Mutations in a minibinder against ribonuclease VapC

The target is ribonuclease VapC from Alphaproteobacteria.

Target sequence: MIVDASVALQWLVQEDGSDAALALLDEGPLTAPDLIFPEVANGLWKKVQRGELQRLPDTLGRLGSILDRIEPTAPCLERATAIAVELRHSAYDCFYLALAEVMDDVVVTSDRKLLRRCADTAFAARLRTLGATA

Starting binder sequence: MSDEELDDYLRYIGEVVPKYEISPIAFLKILVKIARKNGVEPAPGTREELERRLKEAVAKGDKREAVAAAAALQKDHEDDEELAEEILEALAKL

All structures and binding effects described here are computed predictions, not measurements.

The first variant changes binder Tyr12 to His in helix 1 and Ile22 to Leu in the following loop. Neither original residue has defined contacts, since the starting design cannot be placed reliably. The pair is predicted to be beneficial and becomes the running best. His12 hydrogen-bonds to target Thr59, Arg62 and the Asp58 backbone, while Leu22 grazes the target around Val13. The compact, polar histidine may help anchor helix 1.

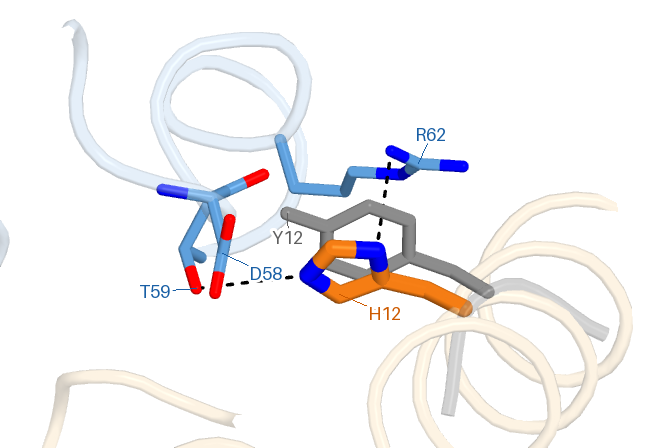
Tyr12 to His beside target Asp58, Thr59 and Arg62, with the old side chain gray, the new one orange and target residues blue. Only one of the repeated predictions is pictured each time, with dashes for its possible hydrogen bonds; the text counts only contacts that most of the models share.

Next, the binder loop takes Lys19 to Asn and Glu21 to Thr. Lys19 brushes target Arg55 and Asp58; Glu21 forms a salt bridge with that arginine but sits near the like-charged aspartate. Predicted affinity rises, and both mutations are carried forward. The Asn19 backbone bonds to target Arg55, and Thr21 hydrogen-bonds to both the side chain and backbone of target Asp58. Replacing repulsion with hydrogen bonds plausibly outweighs the lost salt bridge.

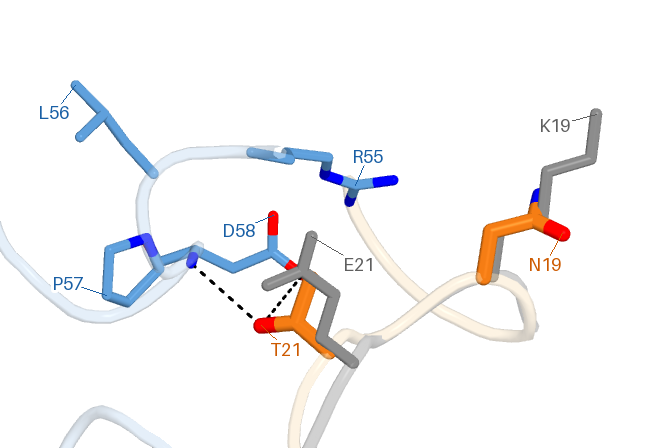
Lys19 to Asn and Glu21 to Thr, with target Arg55, Leu56, Pro57 and Asp58.

Glu5 to Gln in helix 1 is combined with Lys37 to Glu in helix 2. Glu5 rests against target Ser65, and Lys37 hydrogen-bonds to the backbone of target Ser65 and Leu67. The pair is predicted to be strongly deleterious, and the binder has no reliable placement. A likely factor is that glutamate cannot donate hydrogen bonds to backbone carbonyls.

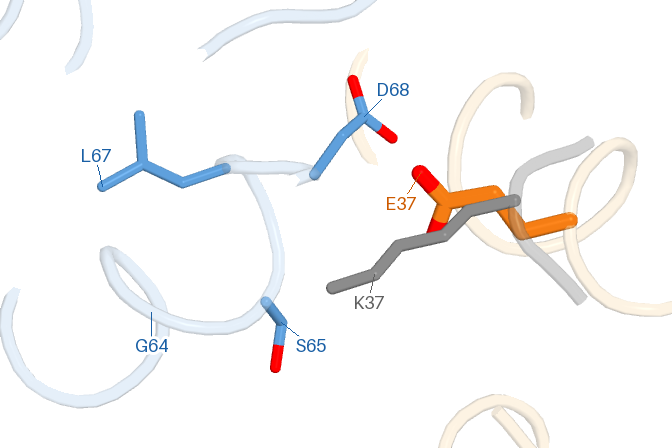
Lys37 to Glu, with target Ser65, Leu67 and Asp68.

Another variant carries Leu22 to Asp and, in helix 2, Arg36 to Leu. Binder Leu22 lies against target Leu12 and Val13, while Arg36 bonds to the target's Leu25 backbone and pairs with its Asp26. Predicted affinity falls. Asp22 hydrogen-bonds to target Thr59 and the Asp58 backbone, and Leu36 makes no lasting contact. Placing a negative charge beside target Asp58 may cost more than the new bonds return.

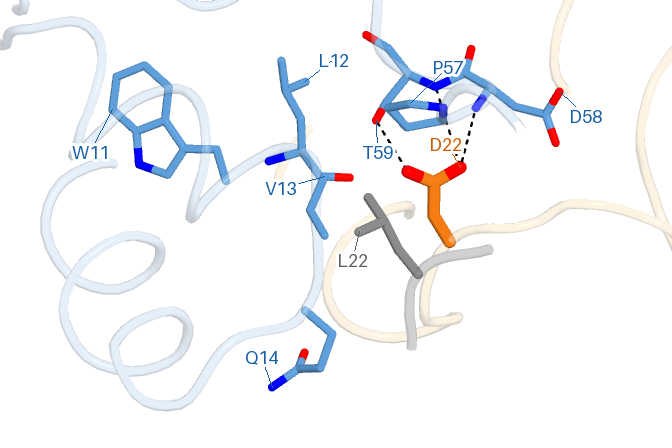
Leu22 to Asp, with target Leu12, Val13, Asp58 and Thr59.

Within helix 2, Ile30 to Leu is paired with Lys37 to Asp. Ile30 sits against target Ile66, and Lys37 bonds to the nearby target backbone. Predicted affinity drops steeply, with no dependable binding pose. An acid at position 37 is again suspect, though the reshaped side chain at 30 could contribute.

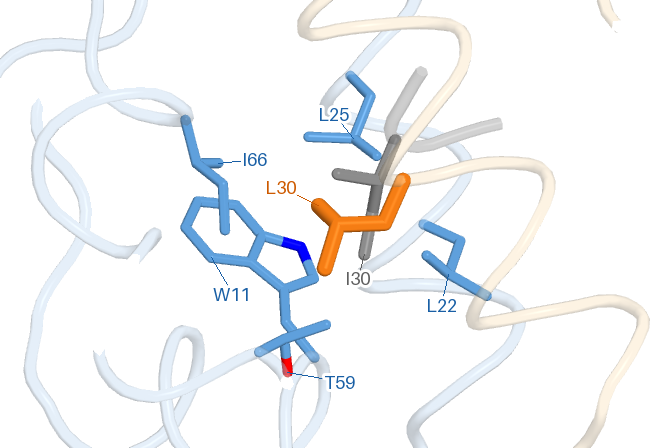
Ile30 to Leu, with target Leu22, Leu25, Thr59 and Ile66.

Binder Leu22 to Glu comes with Lys33 to Ile in helix 2. The leucine touches target Leu12 and Val13; the lysine lies along target Leu25 and Leu30 and forms a salt bridge with target Asp68. The prediction is strongly deleterious. Glu22 hydrogen-bonds around target Asp58 and Thr59, Ile33 meets target Leu25 and Ile66, and binder His12 loses target Arg62. Repulsion from the aspartate is again a plausible cause, alongside the missing salt bridge.

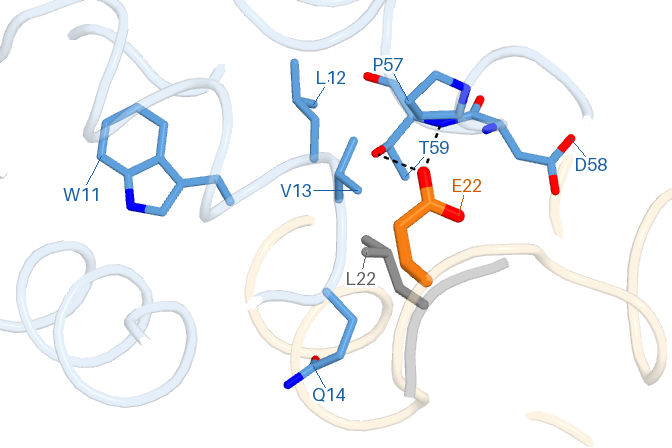
Leu22 to Glu, with target Leu12, Val13, Asp58 and Thr59.

In helix 1, Glu5 to Ile and Asp8 to Glu alter a contact with target Ser65 and a salt bridge with target Arg62, respectively. Predicted affinity falls sharply. Ile5 only skims the serine. Glu8 keeps the salt bridge, but binder His12 no longer holds the arginine, so the longer acid may disturb the arrangement around it.

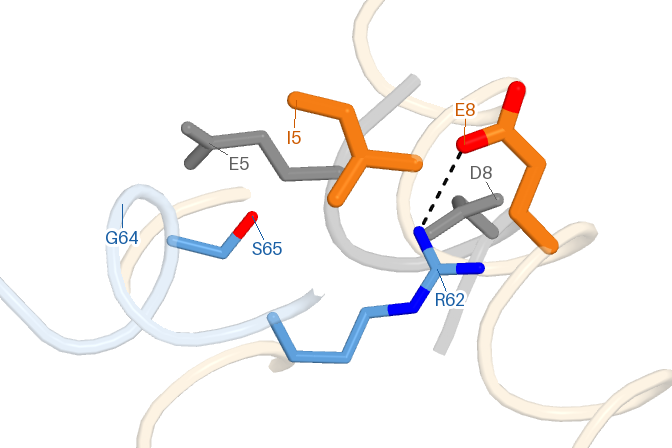
Glu5 to Ile and Asp8 to Glu, with target Arg62, Gly64 and Ser65.

Ile34 to Val and Lys37 to Arg both affect helix 2, where Ile34 presses on target Ser65 and Lys37 bonds to the backbone of target Ser65 and Leu67. Together they are predicted to be highly deleterious, leaving the binder's position uncertain. Both substitutions preserve chemical character, which suggests that exact size and shape matter here.

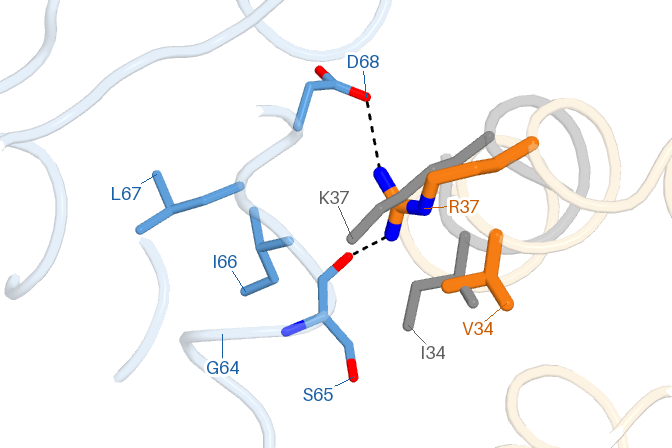
Ile34 to Val and Lys37 to Arg, with target Ser65, Ile66, Leu67 and Asp68.

Arg36 to Leu is tried again, now with Ser23 to Pro in the loop. Ser23 makes glancing contact with target Gln14, and Arg36 engages target Leu25 and Asp26. This combination is predicted to be beneficial and becomes the running best. Pro23 settles against target Gln14, Leu36 stays free of the target, and the backbones of binder Asp8 and Tyr20 gain bonds to target Arg62 and Arg55, respectively. Proline may stiffen the loop in a useful shape, although its effect is not isolated.

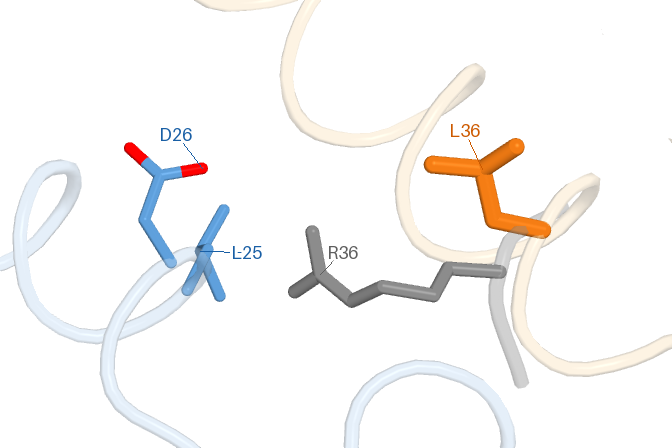
Arg36 to Leu, with target Leu25 and Asp26.

The following variant has Leu22 to Gln and Lys33 to Gly. Binder Leu22 now touches target Val13 and Gln14, and Lys33 contacts target Leu25 and Asp68. The result is predicted to be neutral, so the running best stands. Gln22 hydrogen-bonds to the backbone of target Trp11, Leu12, Asp58 and Thr59. Gly33 loses contact, and binder Lys37 leaves the target backbone to pair with target Asp68. Tolerance of an amide suggests that charge is what hurts the acids at position 22.

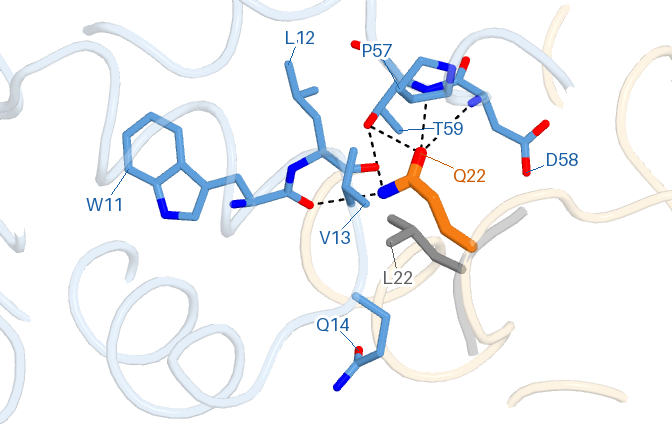
Leu22 to Gln, with target Trp11, Leu12, Asp58 and Thr59.

Asp8 to Glu is next combined with Ile34 to Met. Asp8 holds target Arg62 by a salt bridge and a backbone bond, and Ile34 fits against target Arg62, Ser65 and Ile66. A large fall in predicted affinity follows. Glu8 hardly reaches the arginine, and Met34 loses the isoleucine. Either longer, more flexible side chain could be spoiling the fit.

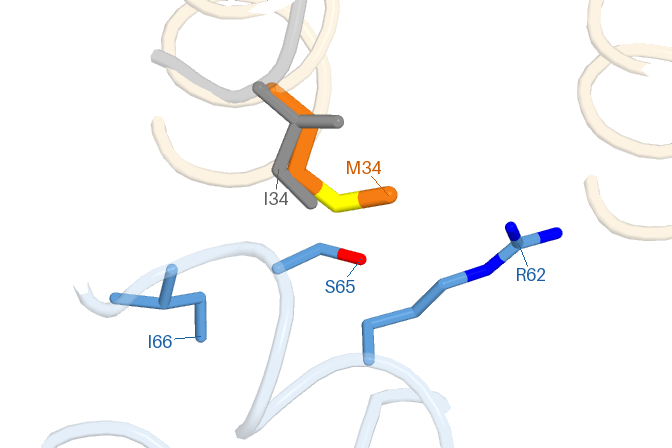
Ile34 to Met, with target Arg62, Ser65 and Ile66.

In helix 2, Phe27 to Tyr accompanies the reversion Leu36 to Arg. Phe27 leans on target Thr59, while Leu36 has no stable partner. Predicted affinity is essentially unchanged, and neither mutation is kept. Tyr27 hydrogen-bonds to target Asp58 and Arg36 regains target Asp26, but the backbone bonds of binder Asp8 and Tyr20 disappear. Gains and losses may cancel.

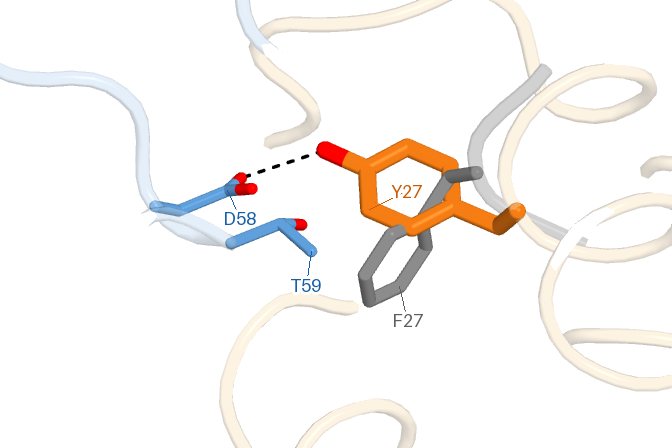
Phe27 to Tyr, with target Asp58 and Thr59.

Phe27 to Tyr also appears with Arg52 to Ala in helix 3. The phenylalanine contacts target Thr59, and the arginine has no steady role at the interface. The pair is predicted to be neutral and is not adopted. Tyr27 again bonds to target Asp58, and Ala52 makes no lasting contact. Either aromatic ring seems acceptable at position 27.

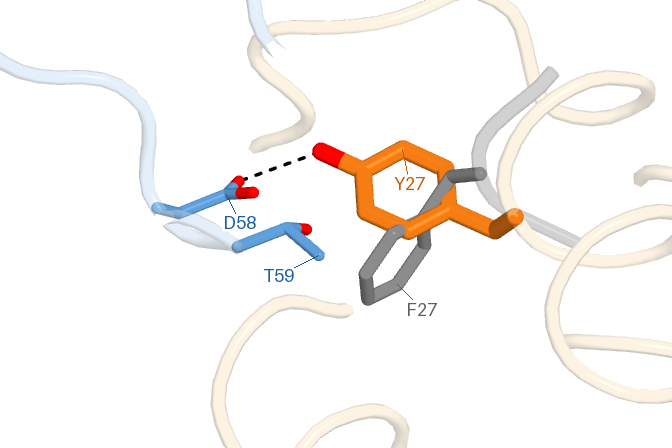
Phe27 to Tyr in the Arg52 to Ala variant, with target Asp58 and Thr59.

Asp7 to Asn changes a helix 1 residue without a regular target partner, and Tyr20 to Leu changes a loop residue whose backbone bonds to target Arg55. Predicted affinity holds about level, leaving the running best in place. Asn7 stays uninvolved, and Leu20 lightly touches target Arg55 and Asp58. The tyrosine ring appears dispensable.

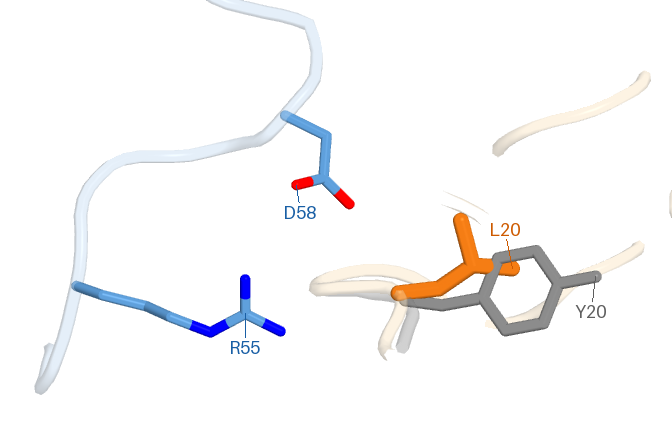
Tyr20 to Leu, with target Arg55 and Asp58.

Tyr20 to Asp is then paired with Ile34 to Met, altering the residue that bonds to target Arg55 and the one seated against target Arg62, Ser65 and Ile66. The predicted effect is severely deleterious, and no trustworthy pose emerges. Methionine may fit poorly, as before, or the added acid may be repelled by target Asp58.

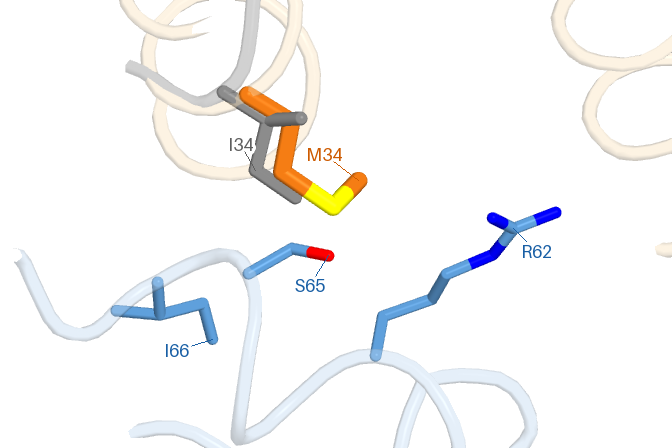
Ile34 to Met in the Tyr20 to Asp variant, with target Arg62, Ser65 and Ile66.

Lys29 to Met and Ile30 to Met are neighbors in helix 2. Lys29 lies across target Leu22 and Leu25 and pairs with target Asp26, while Ile30 touches target Leu22, Thr59 and Ile66. Predicted affinity falls. Of the lysine's partners, Met29 retains only target Leu22, and Met30 contacts target Trp11 and Ile66. The lost salt bridge and altered packing could both contribute.

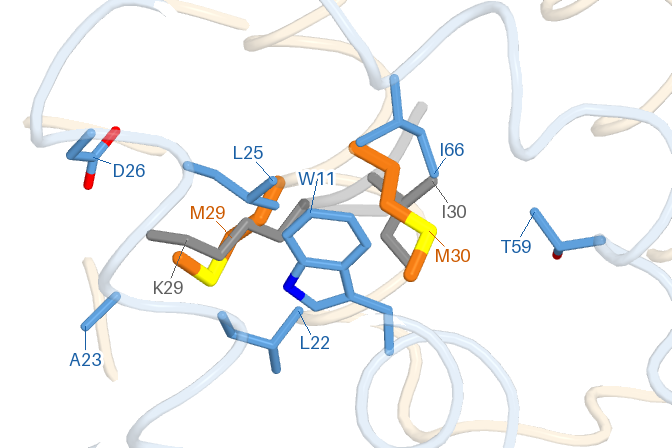
Lys29 to Met and Ile30 to Met, with target Trp11, Leu22, Leu25, Asp26 and Ile66.

His12 to Phe is tested with Lys29 to Tyr. His12 hydrogen-bonds to target Arg62 and the Asp58 backbone, and Lys29 contacts target Leu22, Leu25 and Asp26. The pair is predicted to be strongly deleterious, and the binder can no longer be placed with confidence. Phenylalanine cannot make the histidine's hydrogen bonds and tyrosine cannot form the salt bridge, so either may be responsible.

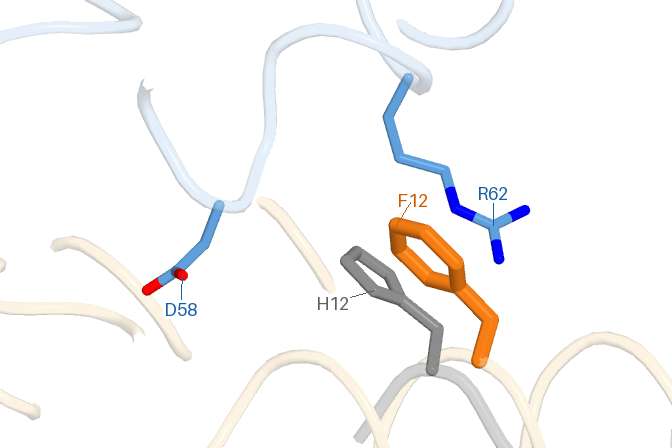
His12 to Phe, with the variant laid onto the earlier design's pose beside target Asp58 and Arg62.

Val16 to Leu in helix 1 is combined with Lys37 to Arg. Val16 rests on target Asp58, and Lys37 bonds to the backbone of target Ser65 and Leu67. Predicted affinity falls a long way. Leu16 still touches the aspartate, and Arg37 keeps the serine bond but trades target Leu67 for a salt bridge with target Asp68. These modest contact changes do not explain so large a loss.

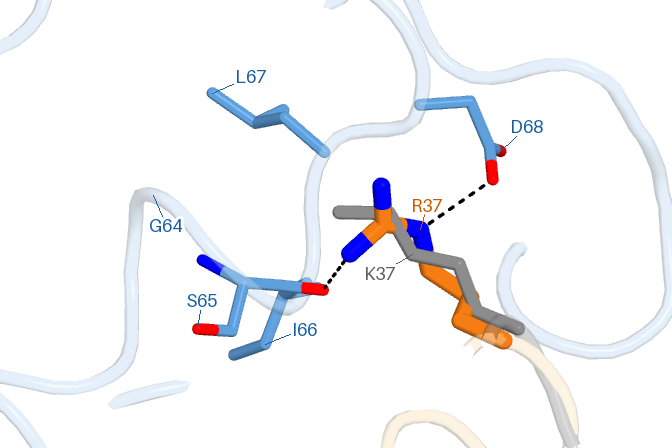
Lys37 to Arg, with target Ser65, Leu67 and Asp68.

The best design overall carries Tyr12 to His, Lys19 to Asn, Glu21 to Thr, Ile22 to Leu, Ser23 to Pro and Arg36 to Leu. It is predicted to bind far better than the start, with a confidently modelled interface.

Final binder sequence: MSDEELDDYLRHIGEVVPNYTLPPIAFLKILVKIALKNGVEPAPGTREELERRLKEAVAKGDKREAVAAAAALQKDHEDDEELAEEILEALAKL

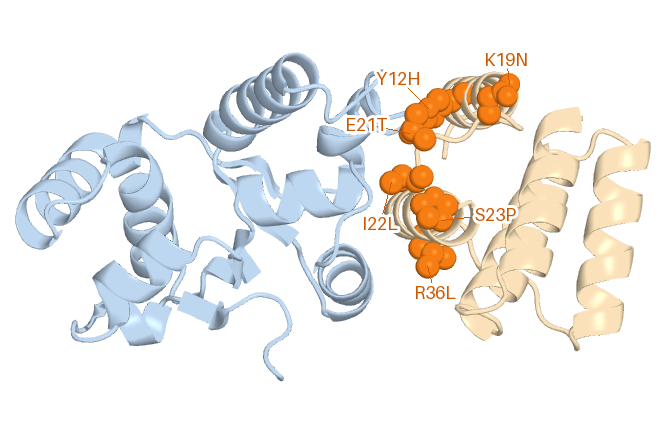
The final complex, with the target pale blue, the binder pale orange and side chains that differ from the start as orange spheres.

Because the mutations come in pairs, preferences at single positions are inferences. In helix 1, the predictions favor a short acid, Asp8, at target Arg62, and a hydrogen-bonding His12 between that arginine and target Asp58. In the binder loop they favor an uncharged Thr21 bonding to target Asp58, leucine or glutamine at 22, and Pro23 against target Gln14. In helix 2 they favor branched, hydrophobic Ile30 and Ile34 around target Ile66, Lys29 pairing with target Asp26, and Lys37 reaching the backbone of target Ser65 and Leu67.

Binder positions 7, 27, 36 and 52 appear to tolerate the substitutions tried. The predictions argue against acids near target Asp58, lengthening binder Asp8, replacing binder Lys37 even with arginine, and reshaping the isoleucines at binder positions 30 and 34.